# A minibinder for a Nocardiopsaceae NAD(P)-binding protein

How does a small protein grip a surface where hydrophobic side chains lie among charged ones? Burying nonpolar groups is favorable, but stripping water from a polar group is costly unless it finds a new partner. This is the problem posed by a mostly helical site on the target, an NAD(P)-binding domain-containing protein from Nocardiopsaceae.

Target sequence: MPKINTMGEDLRAERVIATTGATGAVGGKVAAQLARLGLAQRLIVRDLNRAPELPKSSAVLAAYEDPAAFGRAVRGAEVLFLVAADHAENREELHRAVIDAAVAEGVRHIVYLSFLNASAAATCVLGREHYATEEYLRTTGVVYTFLRPSLYLDLLPEWIGEDGTIRGPAGEGTVAWVSRDDVADVAAAVLRAPEEHVNRIYNVTGPEAVSLGQTATRLSTLTGRTIVYVPQTPEEAIDFLSSQGLTAREIAERVSACTAIAAGELSTANRTVLRLTGHPARSLEGYLRKNPSALSHAPLFSGSGSALGPR

Starting binder: PPDPDEGIDASDLPPEERAARVLRRFLRRAIADGEDPATVVKATFDVFGKALPASTLRETLKEYIGITV

Co-folded model of the target and the binder:
């Protein structure tokens, strides 16, 4: 139940929220939004010099590779906002260790940034990996909230080559692109009132599922550029992305995200953003209006891009 | 190291053979770039696991990066 003092003020603003990923793309937006809401937070960062300077916040140095330090860093926090580790090869082990450390230090609620349609059989690599973390969280007895965003609108500059093509093995499948801002707004809404979201799973999507062909057509209209979708086989995409300098992991993420689209696994479109935040999710047009130069800097390849981008 | 598939037209090959050639190029690139072997092994199964038998993946990984899976 929310606490209200005799002045009608919401005392939930006095809880301590531990926020991971504050230097990353979504976690930074979450931290900023919590600060705008007047909420105290502890920023768990790998580099104190990169920690954002936010009202009612303090930064604590901790890496997932040091679970004891992580546990000390989150001690006293009521709720933890957890993003996935950057490293792929031992991600599940790192997640288990930091979850255990947080629970041992008394964290009662973990809001985990997962991925749409997370499951053991997910076509997308990230879907399988996030599912493994979700299942581990279920075993701990901690209160959980899973936020499962769709693919981010913010990835589109990386998916469009200098020649104006979006290439991939997505066939005619659809995806409801969601902005990172909207996902951060949902996360902040949950973190503000975590007691309203006990053991909930939220698919967080944009307003409409569209194919990559439809995406290309709409981007062309909105930008005045010629942007087209070039369907590929998975093999053609692997060769193409290798030639563009993507790592084996980046190729696996990008190709499997596209084949998940082709399989219909990412076609969910819902109103979760509206329901939880009070505003509709941004459309593709709305995203570009707010980010008018987003597509002017899209490289043919980024060398560090993934299907979900930085976290 | 030489590419054994250089000069061979892939359009004449069965789908499994085409996937095997792509796998070899994928691994050659990862080696040339000095990528972490454990990460490459996982990516290989994630990318090619539906296109190629696990035995083929293990044999090719052993040949190219020296890891027994």
């Amino acid at each position: 139940m929310p606490k209200i003092n005799t002045m009608g003020e919401d005392l939930r603003a006095e809880r301590v929220i531990a926020t991971t990923g504050a230097t990353g793309a979504v976690g930074g937006k979450v931290a900023a939004q919590l600060a705008r809401l007047g909420l105290a937070q502890r920023l768990i960062v790998r580099d104190l010099n990169r920690a954002p300077e936010l009202p009612k916040s303090s930064a604590v140095l901790a890496a997932y590779e040091d679970p004891a330090a992580f546990g000390r860093a989150v001690r006293g926090a009521e709720v933890l906002f957890l993003v996935a580790a950057d490293h792929a090869e031992n991600r599940e082990e790192l997640h288990r260790a930091v979850i255990d450390a947080a629970v041992a230090e008394g964290v009662r609620h973990i809001v985990y940034l997962s991925f749409l349609n997370a499951s053991a059989a997910a076509t997308c690599v990230l879907g399988r990996e996030h599912y493994a973390t979700e299942e581990y969280l279920r075993t701990t007895g901690v209160v959980y909230t899973f936020l499962r965003p769709s693919l981010y609108l913010d990835l589109l500059p990386e998916w469009i080559g200098e020649d104006g093509t979006i290439r991939g093995p997505a066939g005619e499948g659809t995806v409801a692109w969601v902005s990172r801002d909207d996902v951060a707004d949902v996360a902040a809404a949950v973190l503000r009132a975590p007691e309203e979201h006990v053991n909930r799973i939220y698919n967080v999507t944009g307003p409409e599922a569209v194919s990559l062909g439809q995406t290309a057509t709409r981007l062309s209209t909105l930008t005045g550029r010629t942007i087209v979708y070039v369907p590929q086989t998975p093999e053609e995409a692997i060769d193409f992305l290798s030639s563009q300098g993507l790592t084996a992991r980046e190729i696996a993420e990008r190709v499997s995200a596209c084949t998940a689209i082709a399989a219909g696994e990412l076609s969910t479109a819902n109103r979760t953003v509206l329901r939880l935040t009070g505003h509709p999710a941004r459309s593709l047009e709305g995203y570009l209006r707010k980010n008018p130069s987003a597509l002017s800097h899209a490289p043919l390849f980024s060398g560090s891009g993934s299907a979900l981008g930085p976290r | 190291p030489p590419d054994p598939d250089e000069g061979i037209d892939a359009s004449d090959l069965p789908p499994e053979e085409r996937a095997a050639r792509v796998l070899r190029r994928f691994l050659r690139r990862a080696i040339a770039d000095g990528e972490d072997p454990a990460t490459v092994v996982k990516a290989t199964f994630d990318v090619f696991g539906k296109a190629l038998p696990a035995s083929t993946l293990r044999e090719t990984l052993k040949e190219y990066i020296g890891i027994t899976v």

The binder has 69 residues, so all higher residue numbers belong to the target. Each trial modifies the incumbent, the best design so far. Structures and outcomes alike are computed, with no laboratory measurement behind them.

Trial 1. When it comes to A19R with E35R, predicted binding gets far worse. In the incumbent, A19 on helix 1 grazes target E235, while loop residue E35 rests against T247 and A248 and hydrogen-bonds to the A248 backbone. The variant cannot be placed reliably. Reversing a charge near target R249 may hurt, but neither replacement can be blamed individually.

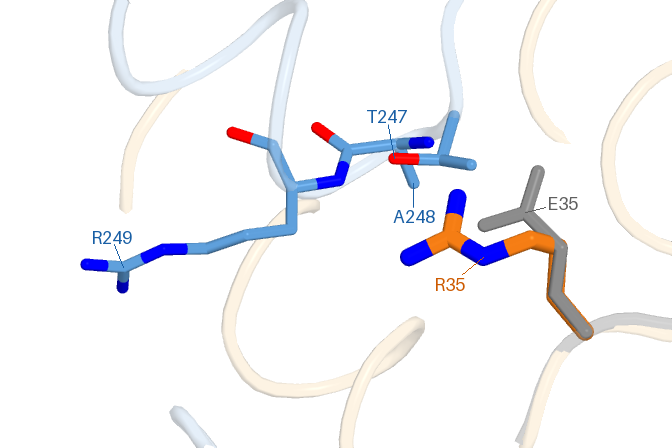
E35R overlaid on the earlier pose near target T247, A248 and R249, with the old side chain gray, the new one orange and target residues blue. Only one of the repeated predictions is pictured each time, with dashes for its possible hydrogen bonds; the text follows the consensus of the predictions, so the two can differ.

Trial 2. With R29T installed, the design is predicted to be an inferior binder. R29, on helix 1, lies against target S242 and hydrogen-bonds to its backbone. Threonine only brushes S242, apparently too short to make that bond.

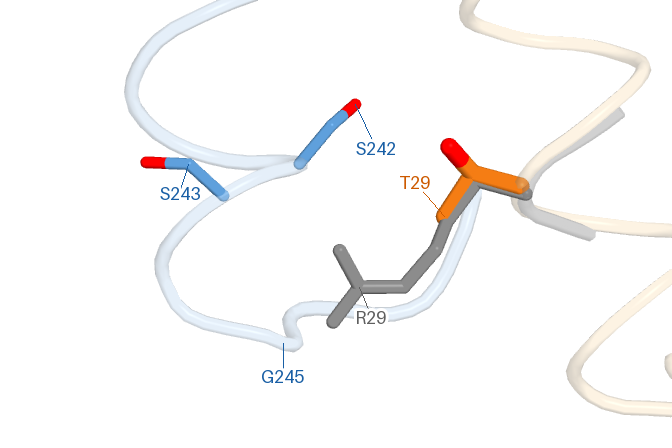
R29T beside target S242, S243 and G245.

Trial 3. Relative to the incumbent, A38R with D46F is expected to bind worse. On helix 2, R38 turns a glancing contact with target E89 into packing. F46 lies against C124, V125 and R128, whereas D46 touches V125 and forms a salt bridge with R128. Binder T39 also gains contact with R249. The added packing brings no net benefit, and the responsible replacement is unclear.

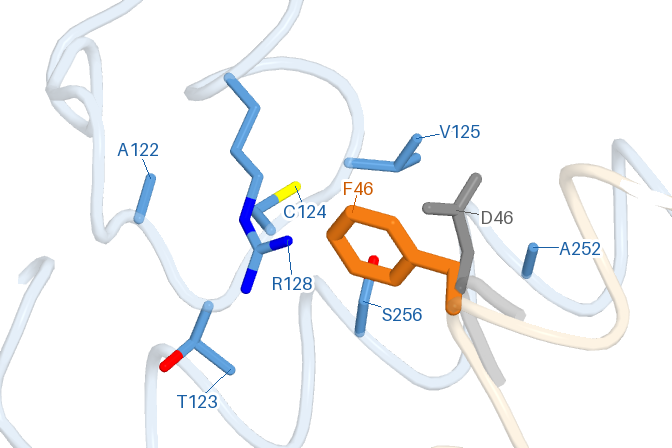
D46F with nearby target residues, including C124, V125 and R128.

Trial 4. For D46E with F48Y, modelled binding gets much worse. On helix 2, D46 pairs with target R128 and F48 touches I238, but the variant has no dependable placement to compare. A tyrosine hydroxyl could be costly beside nonpolar I238, although this pair does not isolate that effect.

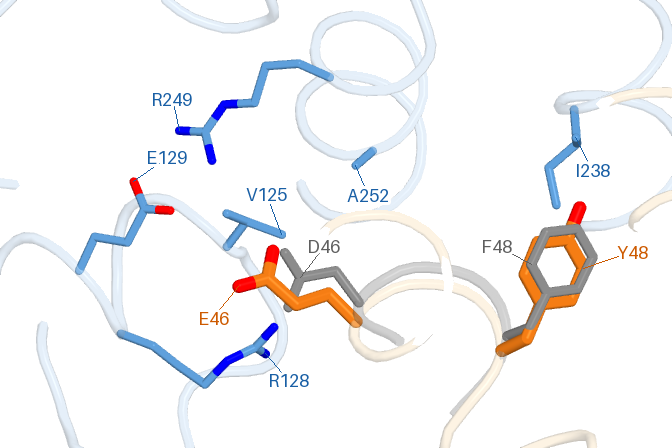
D46E and F48Y overlaid on the earlier pose near target V125, R128 and I238.

Trial 5. With A43I in place, the binder is predicted to be weaker. The small helix 2 alanine sits against target A248; isoleucine meets A252 instead, and the binder shifts. Its R29 gains contact with T247 and A248, and D33 bonds to the A248 backbone. However, E35 loses its backbone bond and T247 contact, and K42 loses its salt bridge to E129. The extra bulk seems to unseat the interface.

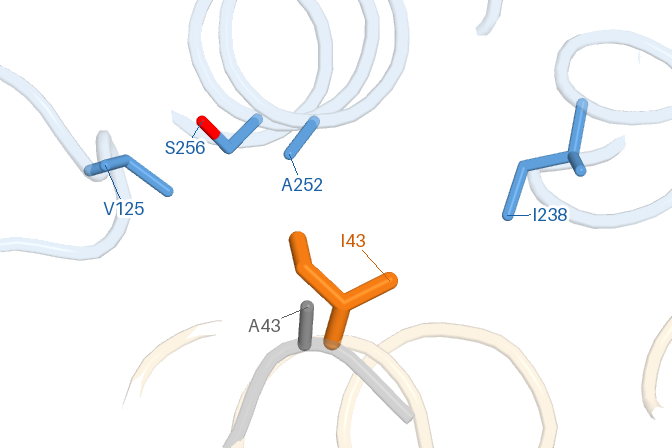
A43I near target V125, I238 and A252, with the old binder overlaid on the new pose.

Trial 6. Compared with the incumbent, R29P is expected to bind worse. Proline only skims target S242, giving up arginine's hydrogen bond, and binder E35 loses its packing against A248. Proline may also strain helix 1, but the missing bond is an explanation that fits threonine too.

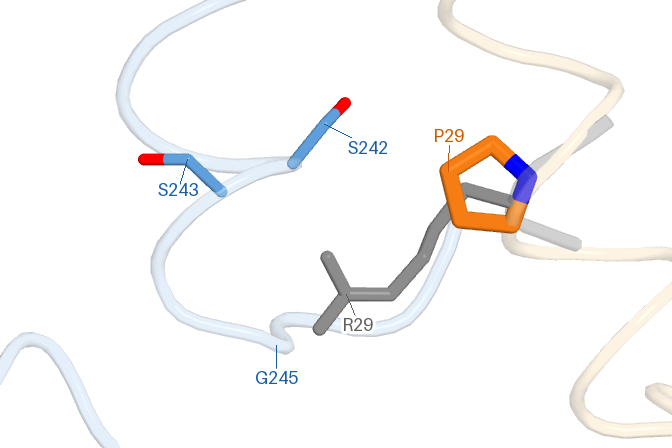
R29P beside target S242, S243 and G245.

Trial 7. When it comes to V47L, predicted binding gets better. Valine on helix 2 contacts target I238 and A252; leucine keeps both and extends to I251 and V255. Its longer side chain probably fills this hydrophobic patch more completely. V47L is carried forward.

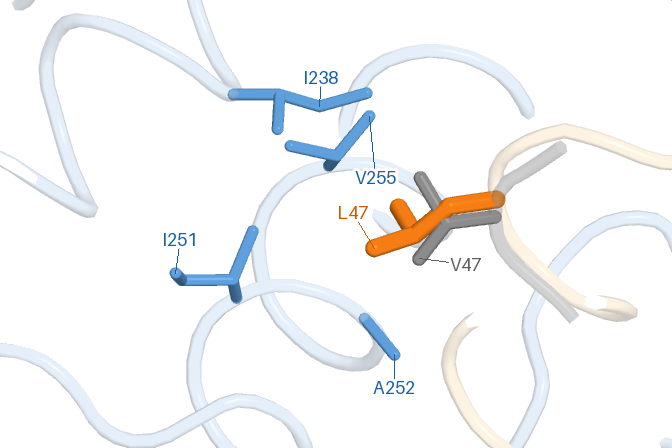
V47L among target I238, I251, A252 and V255.

Trial 8. With D46W installed, the design is predicted to be a roughly equivalent binder. Tryptophan retains contact with target V125 but gives up the R128 salt bridge. That bridge may contribute little, or nonpolar contact may compensate for it. The incumbent keeps D46.

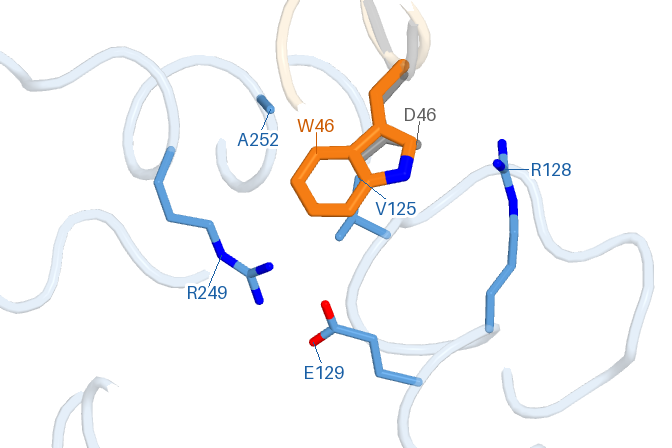
D46W near target V125, R128 and E129.

Trial 9. Relative to the incumbent, R25Y with F26Q is expected to bind far worse. On helix 1, R25 forms a salt bridge with target D239, and F26 nestles against I238, A248 and I251. No trustworthy arrangement emerges for the variant. Losing the charge, making a hydrophobic contact polar, or both could be responsible.

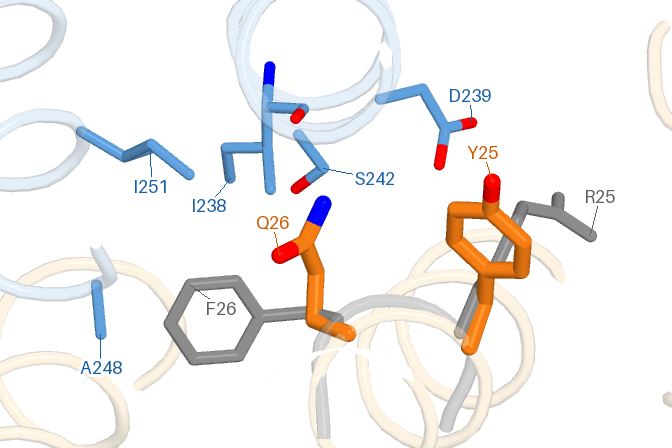
R25Y and F26Q overlaid on the earlier pose near target I238, D239, A248 and I251.

Trial 10. For D9P with I67V, computed binding improves. Both positions lie in binder loops, and neither touches the target consistently before or after, so contacts do not explain the gain. Proline can stiffen a loop, but neither replacement can be credited alone. Both join the incumbent.

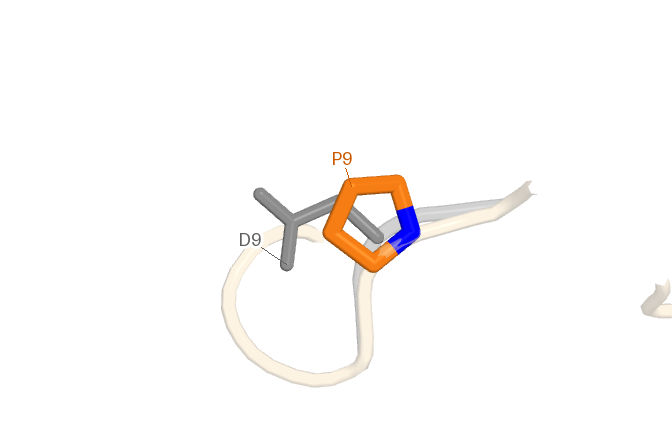
D9P, with no target residue close enough to be drawn.

Trial 11. With E35Y in place, the binder is predicted to be far inferior. Tyrosine still touches target T247, but trades glutamate's packing and backbone hydrogen bond at A248 for a bond to the L246 backbone. This suggests that the hold on A248 matters, and that a neighboring hydrogen bond is a poor substitute.

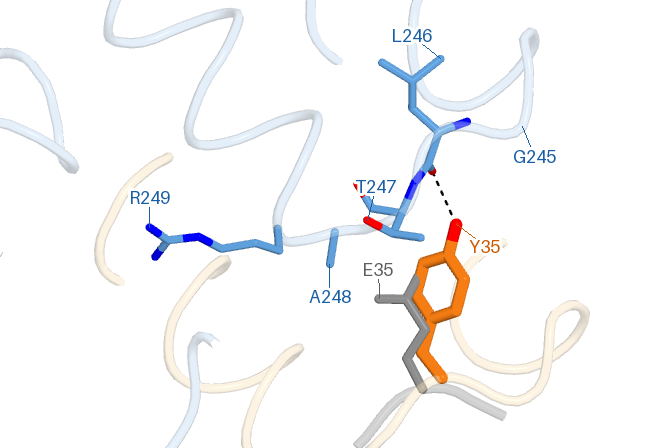
E35Y beside target L246, T247, A248 and R249.

Trial 12. Against the incumbent, A43V with D46E is expected to bind about the same. Valine keeps target A248 and adds A252, while glutamate preserves the V125 contact and R128 salt bridge. Elsewhere, binder K42 loses its bridge to E129, and L47 loses contact with I251. Gains and losses may cancel, and neither replacement is kept.

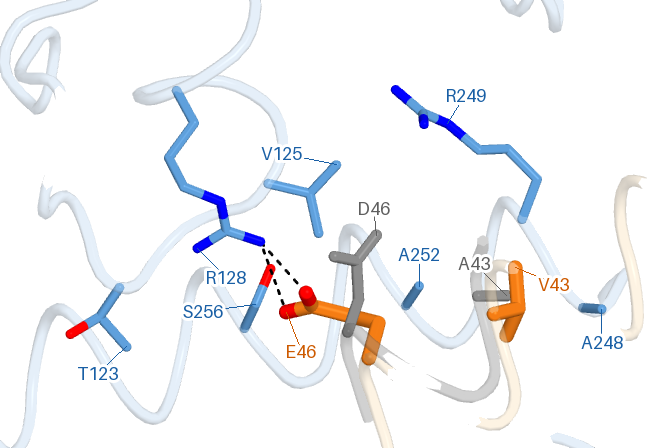
A43V and D46E near target V125, R128, A248 and A252.

Trial 13. When it comes to R25T with F26W, predicted binding gets far worse. Threonine cannot reproduce arginine's salt bridge to target D239, and tryptophan may be too large for phenylalanine's place against I238, A248 and I251. The variant's position on the target is uncertain, so both explanations are tentative.

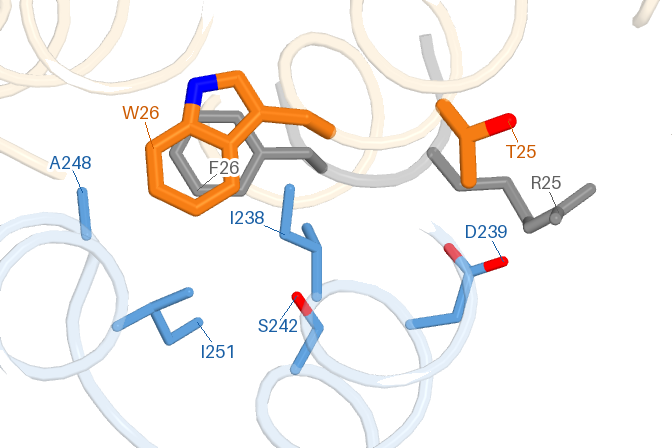
R25T and F26W overlaid on the earlier pose near target I238, D239, A248 and I251.

Trial 14. With L47V installed, the design is modelled as a poorer binder. Returning to valine keeps target I238 and A252 but gives up I251 and V255. The reversal supports the inference that leucine's reach is useful, and L47 stays.

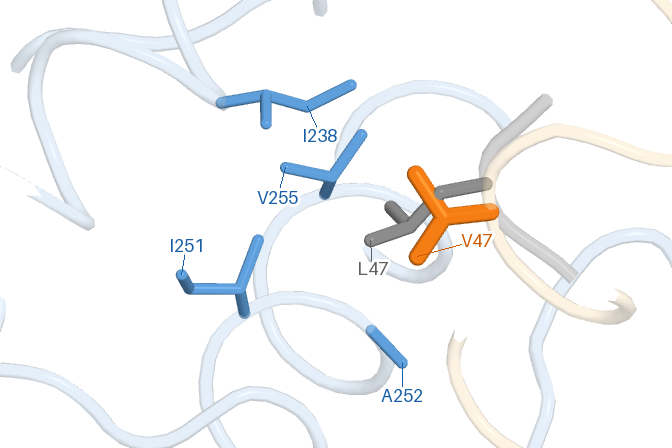
L47V among target I238, I251, A252 and V255.

Trial 15. Relative to the incumbent, F26Y is expected to bind much worse. The ring still meets target I238, A248 and I251, and tyrosine adds a hydrogen bond to the A248 backbone, so contacts alone do not explain the drop. Removing water from the hydroxyl may cost more than the new bond repays.

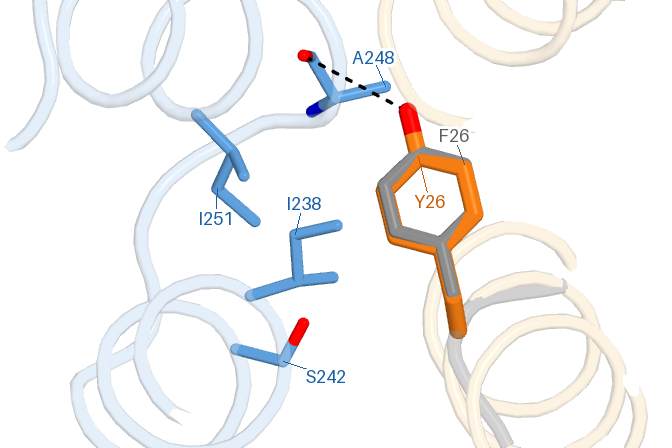
F26Y beside target I238, S242, A248 and I251.

Trial 16. For D5T with I31A, predicted binding gets better. Binder position 5 lies in a loop and position 31 on helix 1. Neither makes lasting contact with the target in either design, leaving the gain unexplained and the credit unassigned. Both replacements are kept.

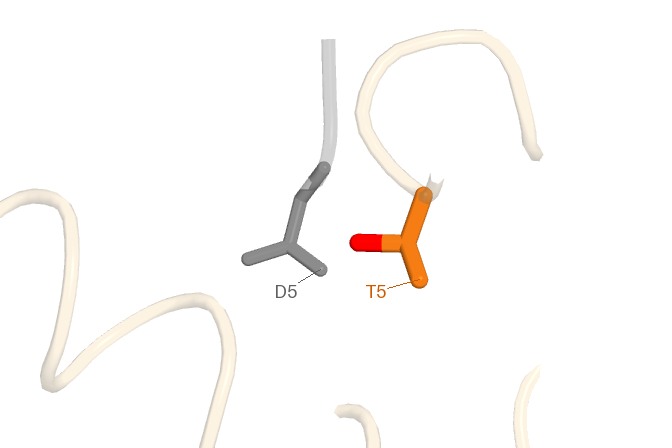
D5T, with no target residue near enough to appear.

The best design overall carries D5T, D9P, I31A, V47L and I67V. It is predicted to bind far better than the start, and its interface is modelled with confidence.

Final binder: PPDPTEGIPASDLPPEERAARVLRRFLRRAAADGEDPATVVKATFDLFGKALPASTLRETLKEYIGVTV

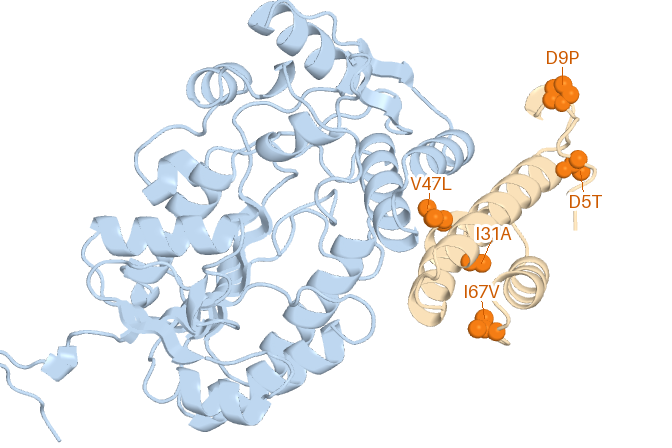
The whole final complex, with the target pale blue, the binder pale orange and side chains that differ from the start shown as orange spheres.

The predictions favor a closely fitted hydrophobic center. Binder position 26 is best served by phenylalanine against target I238, A248 and I251, and position 47 by leucine, which reaches I251 and V255. Binder V22 and F48 add packing against I238. Position 43 suits a small side chain: alanine fits, and valine is tolerated alongside D46E.

Around that center, they favor long polar side chains that reach the target backbone: R29 to S242 and E35 to A248. Binder R25 and K42 supply salt bridges to D239 and E129, although neither is tested alone, while position 46 accepts tryptophan as readily as aspartate. The paired replacements without steady target contacts also help, for unclear reasons. The changes to avoid, on these predictions, are a hydroxyl on ring 26, threonine or proline at 29, tyrosine at 35, isoleucine at 43 and shortening 47 to valine.